Mutating a minibinder against a Streptomyces beta-propeller protein

The starting design was a 73-residue minibinder with three helices and a strand, set against a PQQ-binding-like beta-propeller repeat protein from Streptomyces.

Target sequence: MRCPPLGGRRHESWKFEAGDEVQAPPAVANGMAYFGSVDGKLHAVDTATGRQRWDLAVDGGVTAGRGGLFNSPVLNGNVVYVTTGHGLYAVDAATGRERWRHATDRSFGWSPVMADEMLYAVGFDRSRSSTLYALKL

Starting binder: QSSRPARIALRALMKFLKKAKKNGKIDKKVAKSILKELAKEIEEDEIVEVTNPGVTEEDAKILMEFLKEIAKQ

A model of the two together, with the target as the first chain:
């Protein structure tokens, strides 16, 4: 499993071995790349060296189908937001500590969207109804 | 703690985006007005949610794309 380098003009590359598949592009800011793997871990990796600074087993690392991190994280300030099959999570970008979670019976199929200092997310259930979530950043 | 005005505003946004999908166009002034009202009604530590059985998973994909388009403004 591999995360390609994010620099546009670099000839160098590094490969980071996540514990499982990485299916979505990382969020990149301030020399760090943040990305999830299907085993439910969120990784923070230095973009210049490929060295991991921290990881977090989001929601305890549950991977039973919908517990994996299949969506790109979104970064605002010092907070990384991730959507999972079990909820919406806010993680401290510097330390990897969970700041808060909003656990739900909905599965999130897309990354959150930032607009006008707000964060939006959409979750769904198997009955094909959707729930729209909104919070201030 | 959730706010009824915030839920009403969020439901209005969901309905607006669904109509924009049907029409193939988004009225950016109306969208920004709804987003502005929503931001006024949501408390700092609040996550507001609304569920609408008439908004399918396919509709949700379109809603997220429209939100991204508005955010580029």
């Amino acid at each position: 499993m591999r995360c390609p380098p994010l620099g546009g003009r670099r000839h160098e590359s590094w490969k980071f071995e996540a514990g499982d598949e990485v299916q979505a592009p990382p969020a990149v800011a301030n020399g760090m790349a943040y990305f999830g793997s299907v085993d439910g871990k969120l990784h923070a990796v230095d973009t210049a060296t490929g060295r991991q600074r921290w990881d977090l087993a989001v929601d305890g690392g549950v991977t039973a189908g919908r517990g994996g991190l299949f969506n790109s994280p979104v970064l605002n300030g010092n907070v990384v937001y991730v959507t999972t099959g079990h909820g919406l999570y806010a993680v401290d970008a510097a330390t990897g500590r969970e700041r808060w979670r909003h656990a739900t019976d909905r599965s999130f199929g897309w990354s959150p969207v930032m607009a006008d200092e707000m964060l939006y997310a959409v979750g769904f259930d198997r009955s094909r109804s959707s729930t729209l979530y909104a919070l201030k950043l | 703690q959730s706010s009824r005005p915030a839920r009403i505003a969020l439901r209005a946004l969901m309905k607006f985006l669904k109509k924009a999908k049907k029409n193939g166009k988004i009225d950016k002034k109306v969208a920004k007005s709804i987003l502005k009202e929503l931001a006024k009604e949501i408390e700092e530590d609040e996550i507001v949610e609304v569920t609408n059985p008439g908004v399918t998973e396919e509709d949700a994909k379109i809603l997220m794309e429209f939100l991204k388009e508005i955010a580029k403004q």

The binder's strand paired with the target's strand from S130 to A134. Helices 1 and 2 lay against target M118, Y120, L132 and A134, while helix 3 ran past target W110, V113 and V122. All structures and binding changes here were computed, not measured. Each trial mutated the best binder so far, called the parent.

The first trial made V50→L, and predicted binding was worse than the parent's. Either residue paired its backbone with target L132, but binder T56 lost its hydrogen bond to target S130 and binder M64 left target A121. Leucine is larger and less suited to strands than valine, so it may have disturbed the local fit.

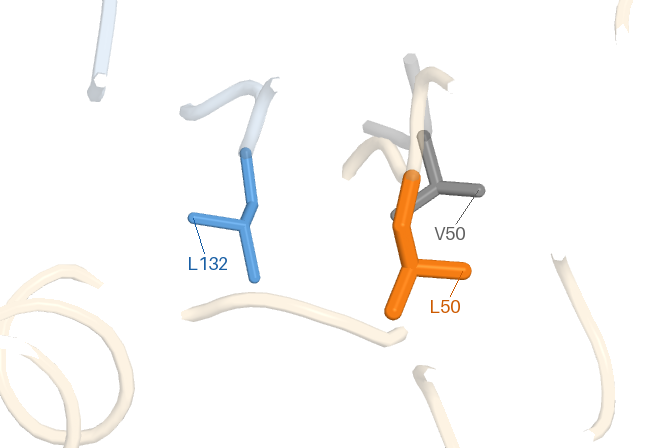
V50→L beside target L132, with the old side chain gray, the new one orange and the target blue. The close-ups each come from a single predicted structure, whose polar contacts are dashed; only those that persist from model to model count as bonds in the text.

With L10→R + I47→T, the target was expected to find the binder a far looser partner. In helix 1, L10 had packed against target L132 and A134, whereas arginine made no lasting contact. On the strand, I47 had reached target W100, H102 and L135, while threonine only grazed the target's Y133 to L135. Both mutations made a hydrophobic contact polar, a likely cause, though their shares could not be separated.

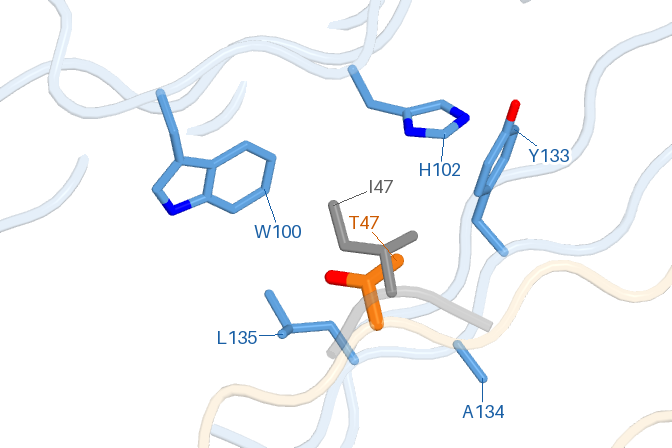
I47→T with target W100, H102, Y133, A134 and L135.

The K68→A variant kept about the parent's modelled binding strength. The helix 3 lysine had rested on target V113, which alanine scarcely reached, so that contact seemed dispensable. The bond from binder T56 to target S130 also vanished, suggesting that its loss alone did not explain the first trial.

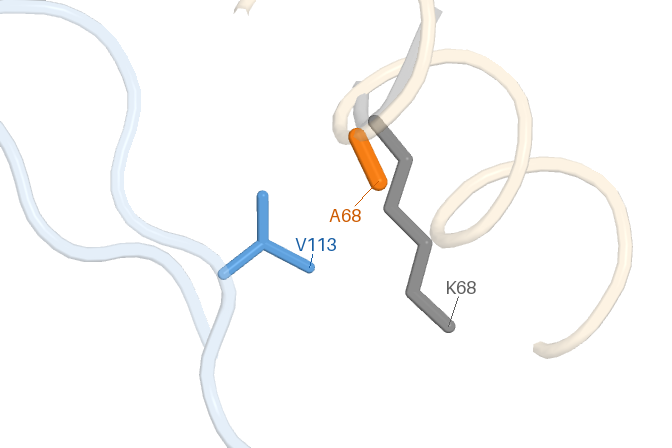
K68→A beside target V113.

E57→W, early in helix 3, probably left the binder holding on about as tightly, by prediction. Tryptophan kept glutamate's contacts with target W110 and F124 and added G109, but binder V55 and T56 lost backbone hydrogen bonds to target S130. Gains and losses may have cancelled.

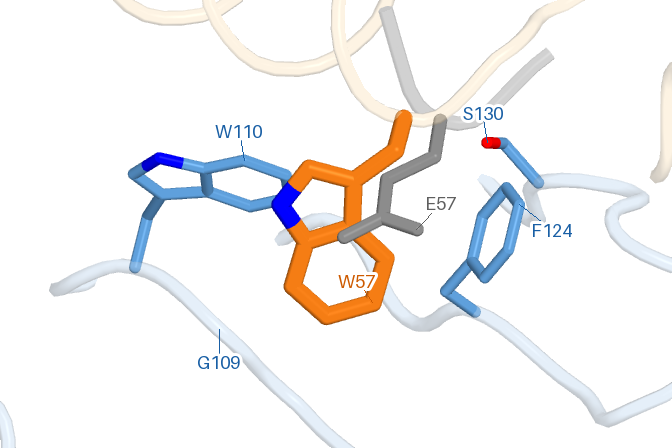
E57→W with target G109, W110, F124 and S130.

For L10→E + L67→Y, predicted affinity fell sharply. Tyrosine in helix 3 kept leucine's contacts with target V113 and Y120 and added L132, but E10 had no stable hold on the target. Binder L38 and I42 also came away from target M118, as they had with L10→R + I47→T. A charge at position 10 was a shared suspect, although neither trial isolated it.

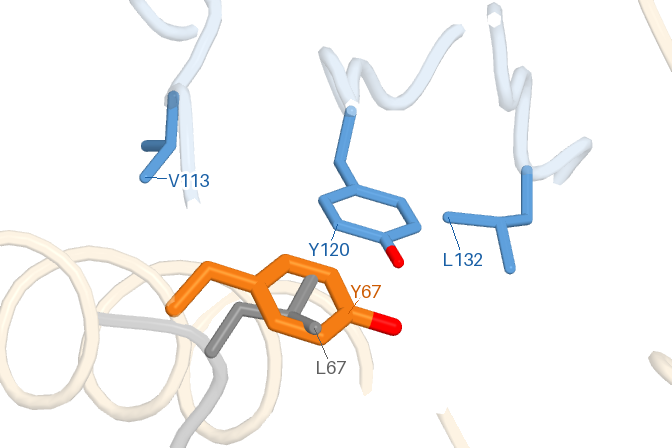
L67→Y with target V113, Y120 and L132.

Scoring I42→W + T56→Q, both in loops, suggested poorer binding. Tryptophan extended isoleucine's packing on target M118 and A134 to L135 and K136, and traded a hydrogen bond with K136 for one to the A134 backbone. Glutamine lost threonine's bond to target S130, and binder A60 and M64 shed contacts. The bulky ring may have fitted badly, but either mutation could have been responsible.

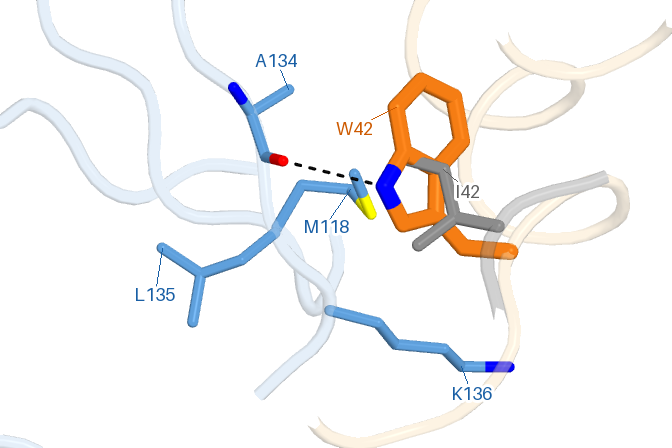
I42→W with target M118, A134, L135 and K136.

After M64→F, computed binding was on par with the parent's. Methionine had reached from helix 3 to target P112, V113, A121 and V122. Phenylalanine lay on W110 and V113 instead, while binder G54 gained a backbone bond to target R128. This patch apparently accepted either hydrophobic shape.

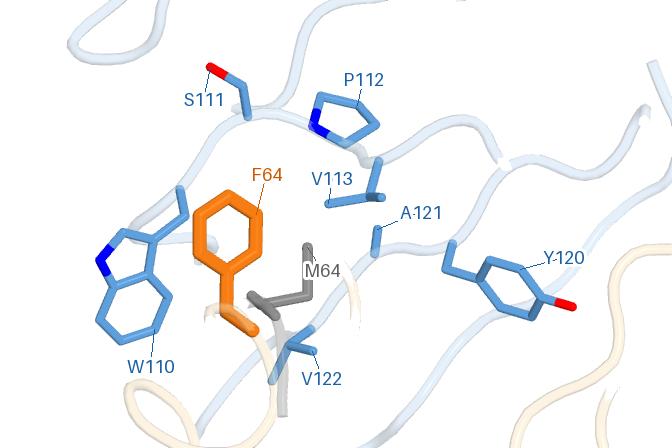
M64→F with target W110 to V113 and Y120 to V122.

With N52→Y, the model expected the target to find an essentially unchanged partner. This residue at the strand's end bonded to target S130 through its backbone, which tyrosine did equally. The side chain seemed to matter little.

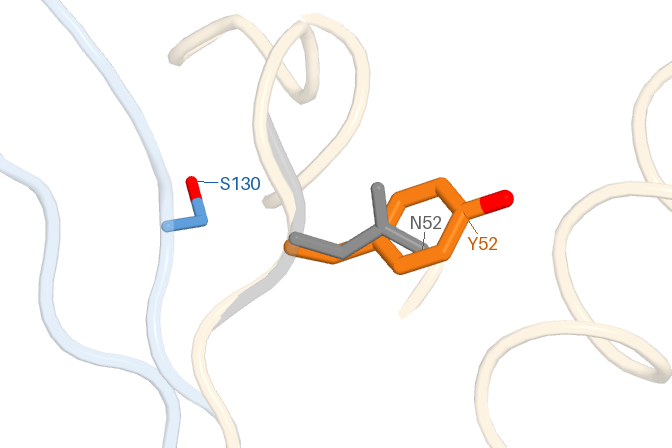
N52→Y beside target S130.

The L38→D + A39→M variant lost predicted strength against the parent. In helix 2, L38 had covered target M118 and Y120, but aspartate made no persistent contact. Methionine at 39 reached both, yet lacked alanine's backbone bond to target K136. Placing a charge by this hydrophobic patch was a plausible cost, though the mutations were not tried separately.

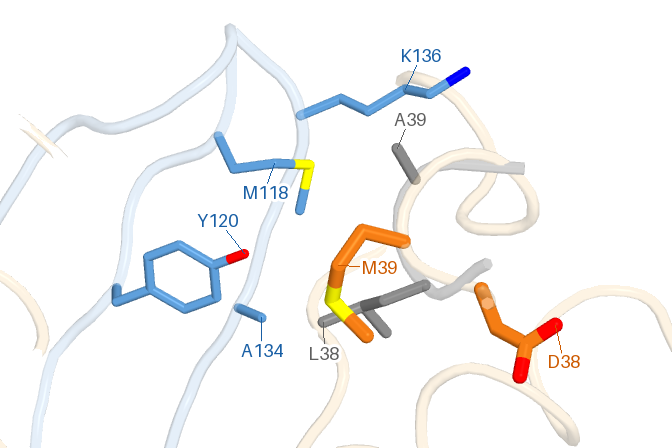
L38→D + A39→M with target M118, Y120, A134 and K136.

I42→M was predicted to leave the binder gripping more tightly, and this variant became the parent. Methionine kept isoleucine's packing on target M118 and A134 and its backbone bond to K136, and also packed against L135 and K136. Binder D45 and E46 now paired their backbones with target K136, and binder L13 reached target L132. Tryptophan had touched the same residues as methionine, so a slender, flexible shape may have counted for more than reach alone.

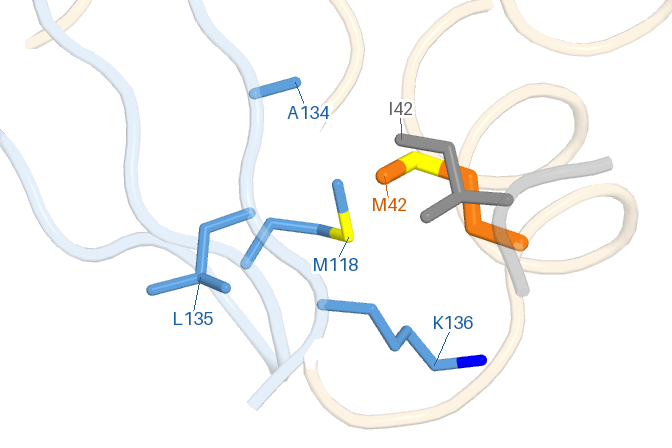
I42→M with target M118, A134, L135 and K136.

For V48→W, predicted affinity went down. The strand's backbone bond to target A134 survived, but binder L13 left target Y120 and L132, and binder L38 left Y120. The large ring probably crowded the neighbouring helices off the target, which a new contact from binder L63 to target L132 did not offset.

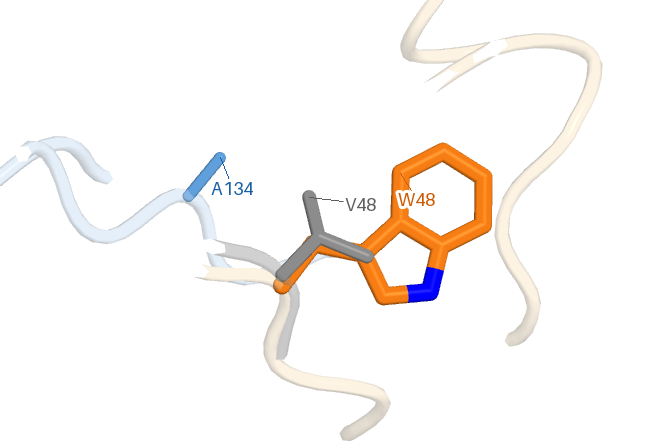
V48→W beside target A134.

Scoring K61→W suggested little change in binding. Lysine and tryptophan both leaned from helix 3 onto target W110, and the aromatic ring found no further partner.

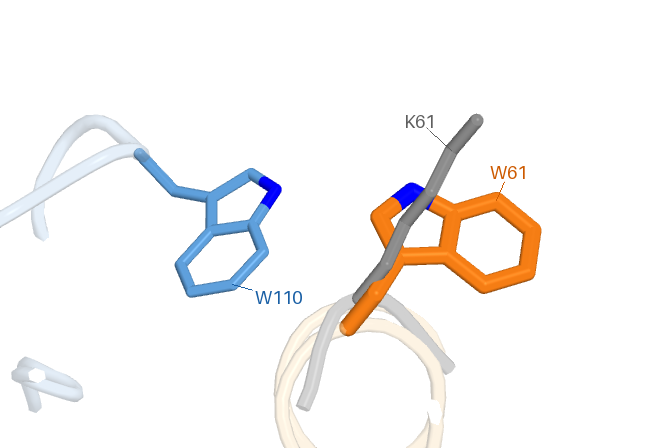
K61→W beside target W110.

After M42→G, modelled binding was far worse than the parent's. Methionine's packing on target M118, A134, L135 and K136 dwindled to a faint touch on K136. Binder L38 also left target M118, and binder E46 lost its pairing with K136. Glycine probably left a gap and loosened the loop, and this lone mutation showed how much depended on position 42.

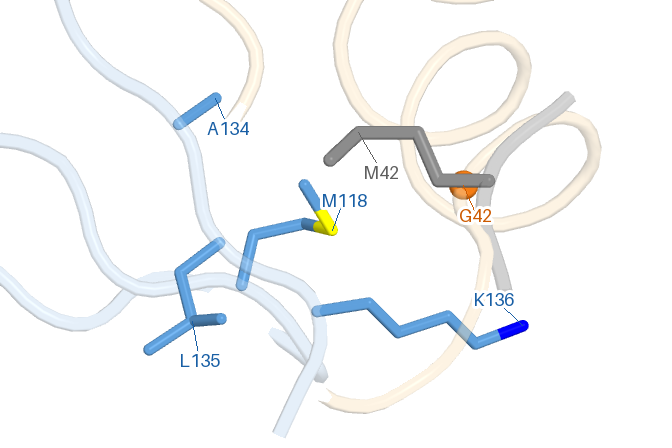
M42→G with target M118, A134, L135 and K136.

With E44→K in the same loop, the target was expected to hold the binder about as well as before. Both side chains merely brushed target K136 and L137, which may explain why reversing the charge mattered so little.

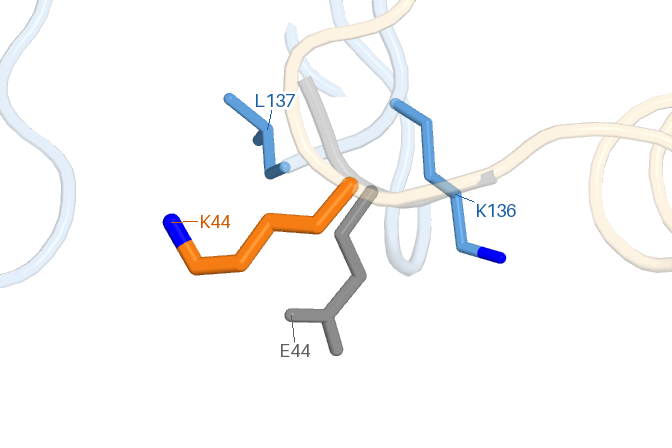
E44→K near target K136 and L137.

The L35→M + E46→Q variant gained predicted strength and became the parent. Methionine in helix 2 packed on target Y120 as leucine had, and glutamine kept the strand's backbone bond to target K136. Binder M42 lost contact with target A134, and binder E57 with target W110. The contacts did not explain the gain, and neither mutation could be credited alone.

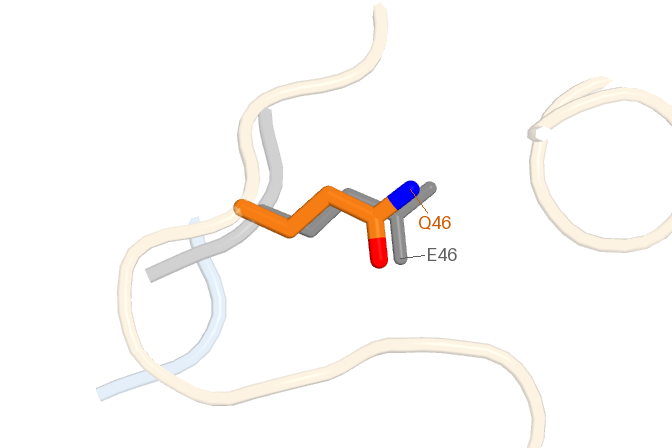
E46→Q, with no target residue close enough to be drawn.

A60→G in helix 3 left computed binding about as tight. Alanine had packed against target W110, whereas glycine only skimmed W110, V122, F124 and S130. The methyl group apparently contributed little, and the parent stayed.

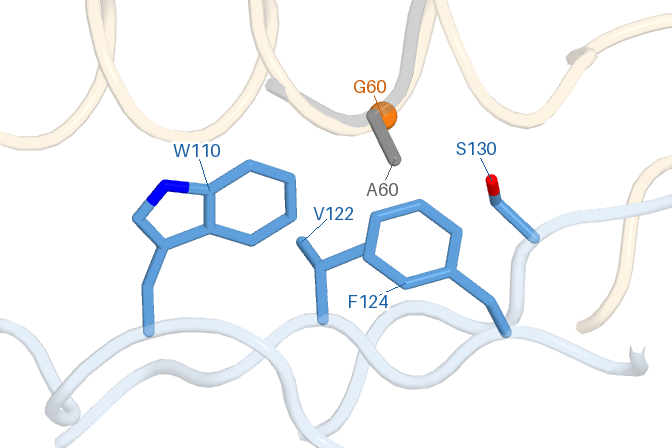
A60→G with target W110, V122, F124 and S130.

The best design overall carried L35→M + I42→M + E46→Q. It was predicted to bind far better than the starting design, with a confidently modelled interface.

Final binder: QSSRPARIALRALMKFLKKAKKNGKIDKKVAKSIMKELAKEMEEDQIVEVTNPGVTEEDAKILMEFLKEIAKQ

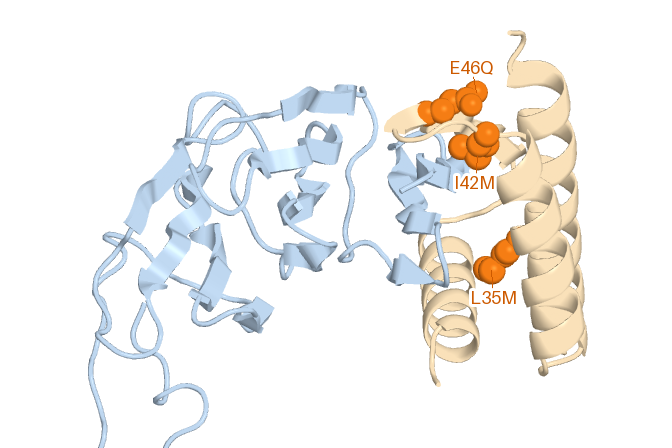
The final complex, with the target pale blue, the binder pale orange and the side chains that differ from the start as orange spheres.

For this target, the predictions favored a binder strand paired along target S130 to K136, with hydrophobic side chains covering target M118, Y120 and L132. Binder position 42 gave the clearest lesson: methionine beat isoleucine, and glycine was very costly. Valine at 48 and 50 did better than the larger residues tried. Paired mutations pointed, less certainly, to keeping leucine at 10 and 38 and isoleucine at 47, and to M35 together with Q46. Positions 44, 52, 57, 60, 61, 64 and 68 tolerated their replacements without gain. The predictions argued against charged or polar residues on the hydrophobic contacts, extra bulk at the strand's valines, and an empty space at position 42.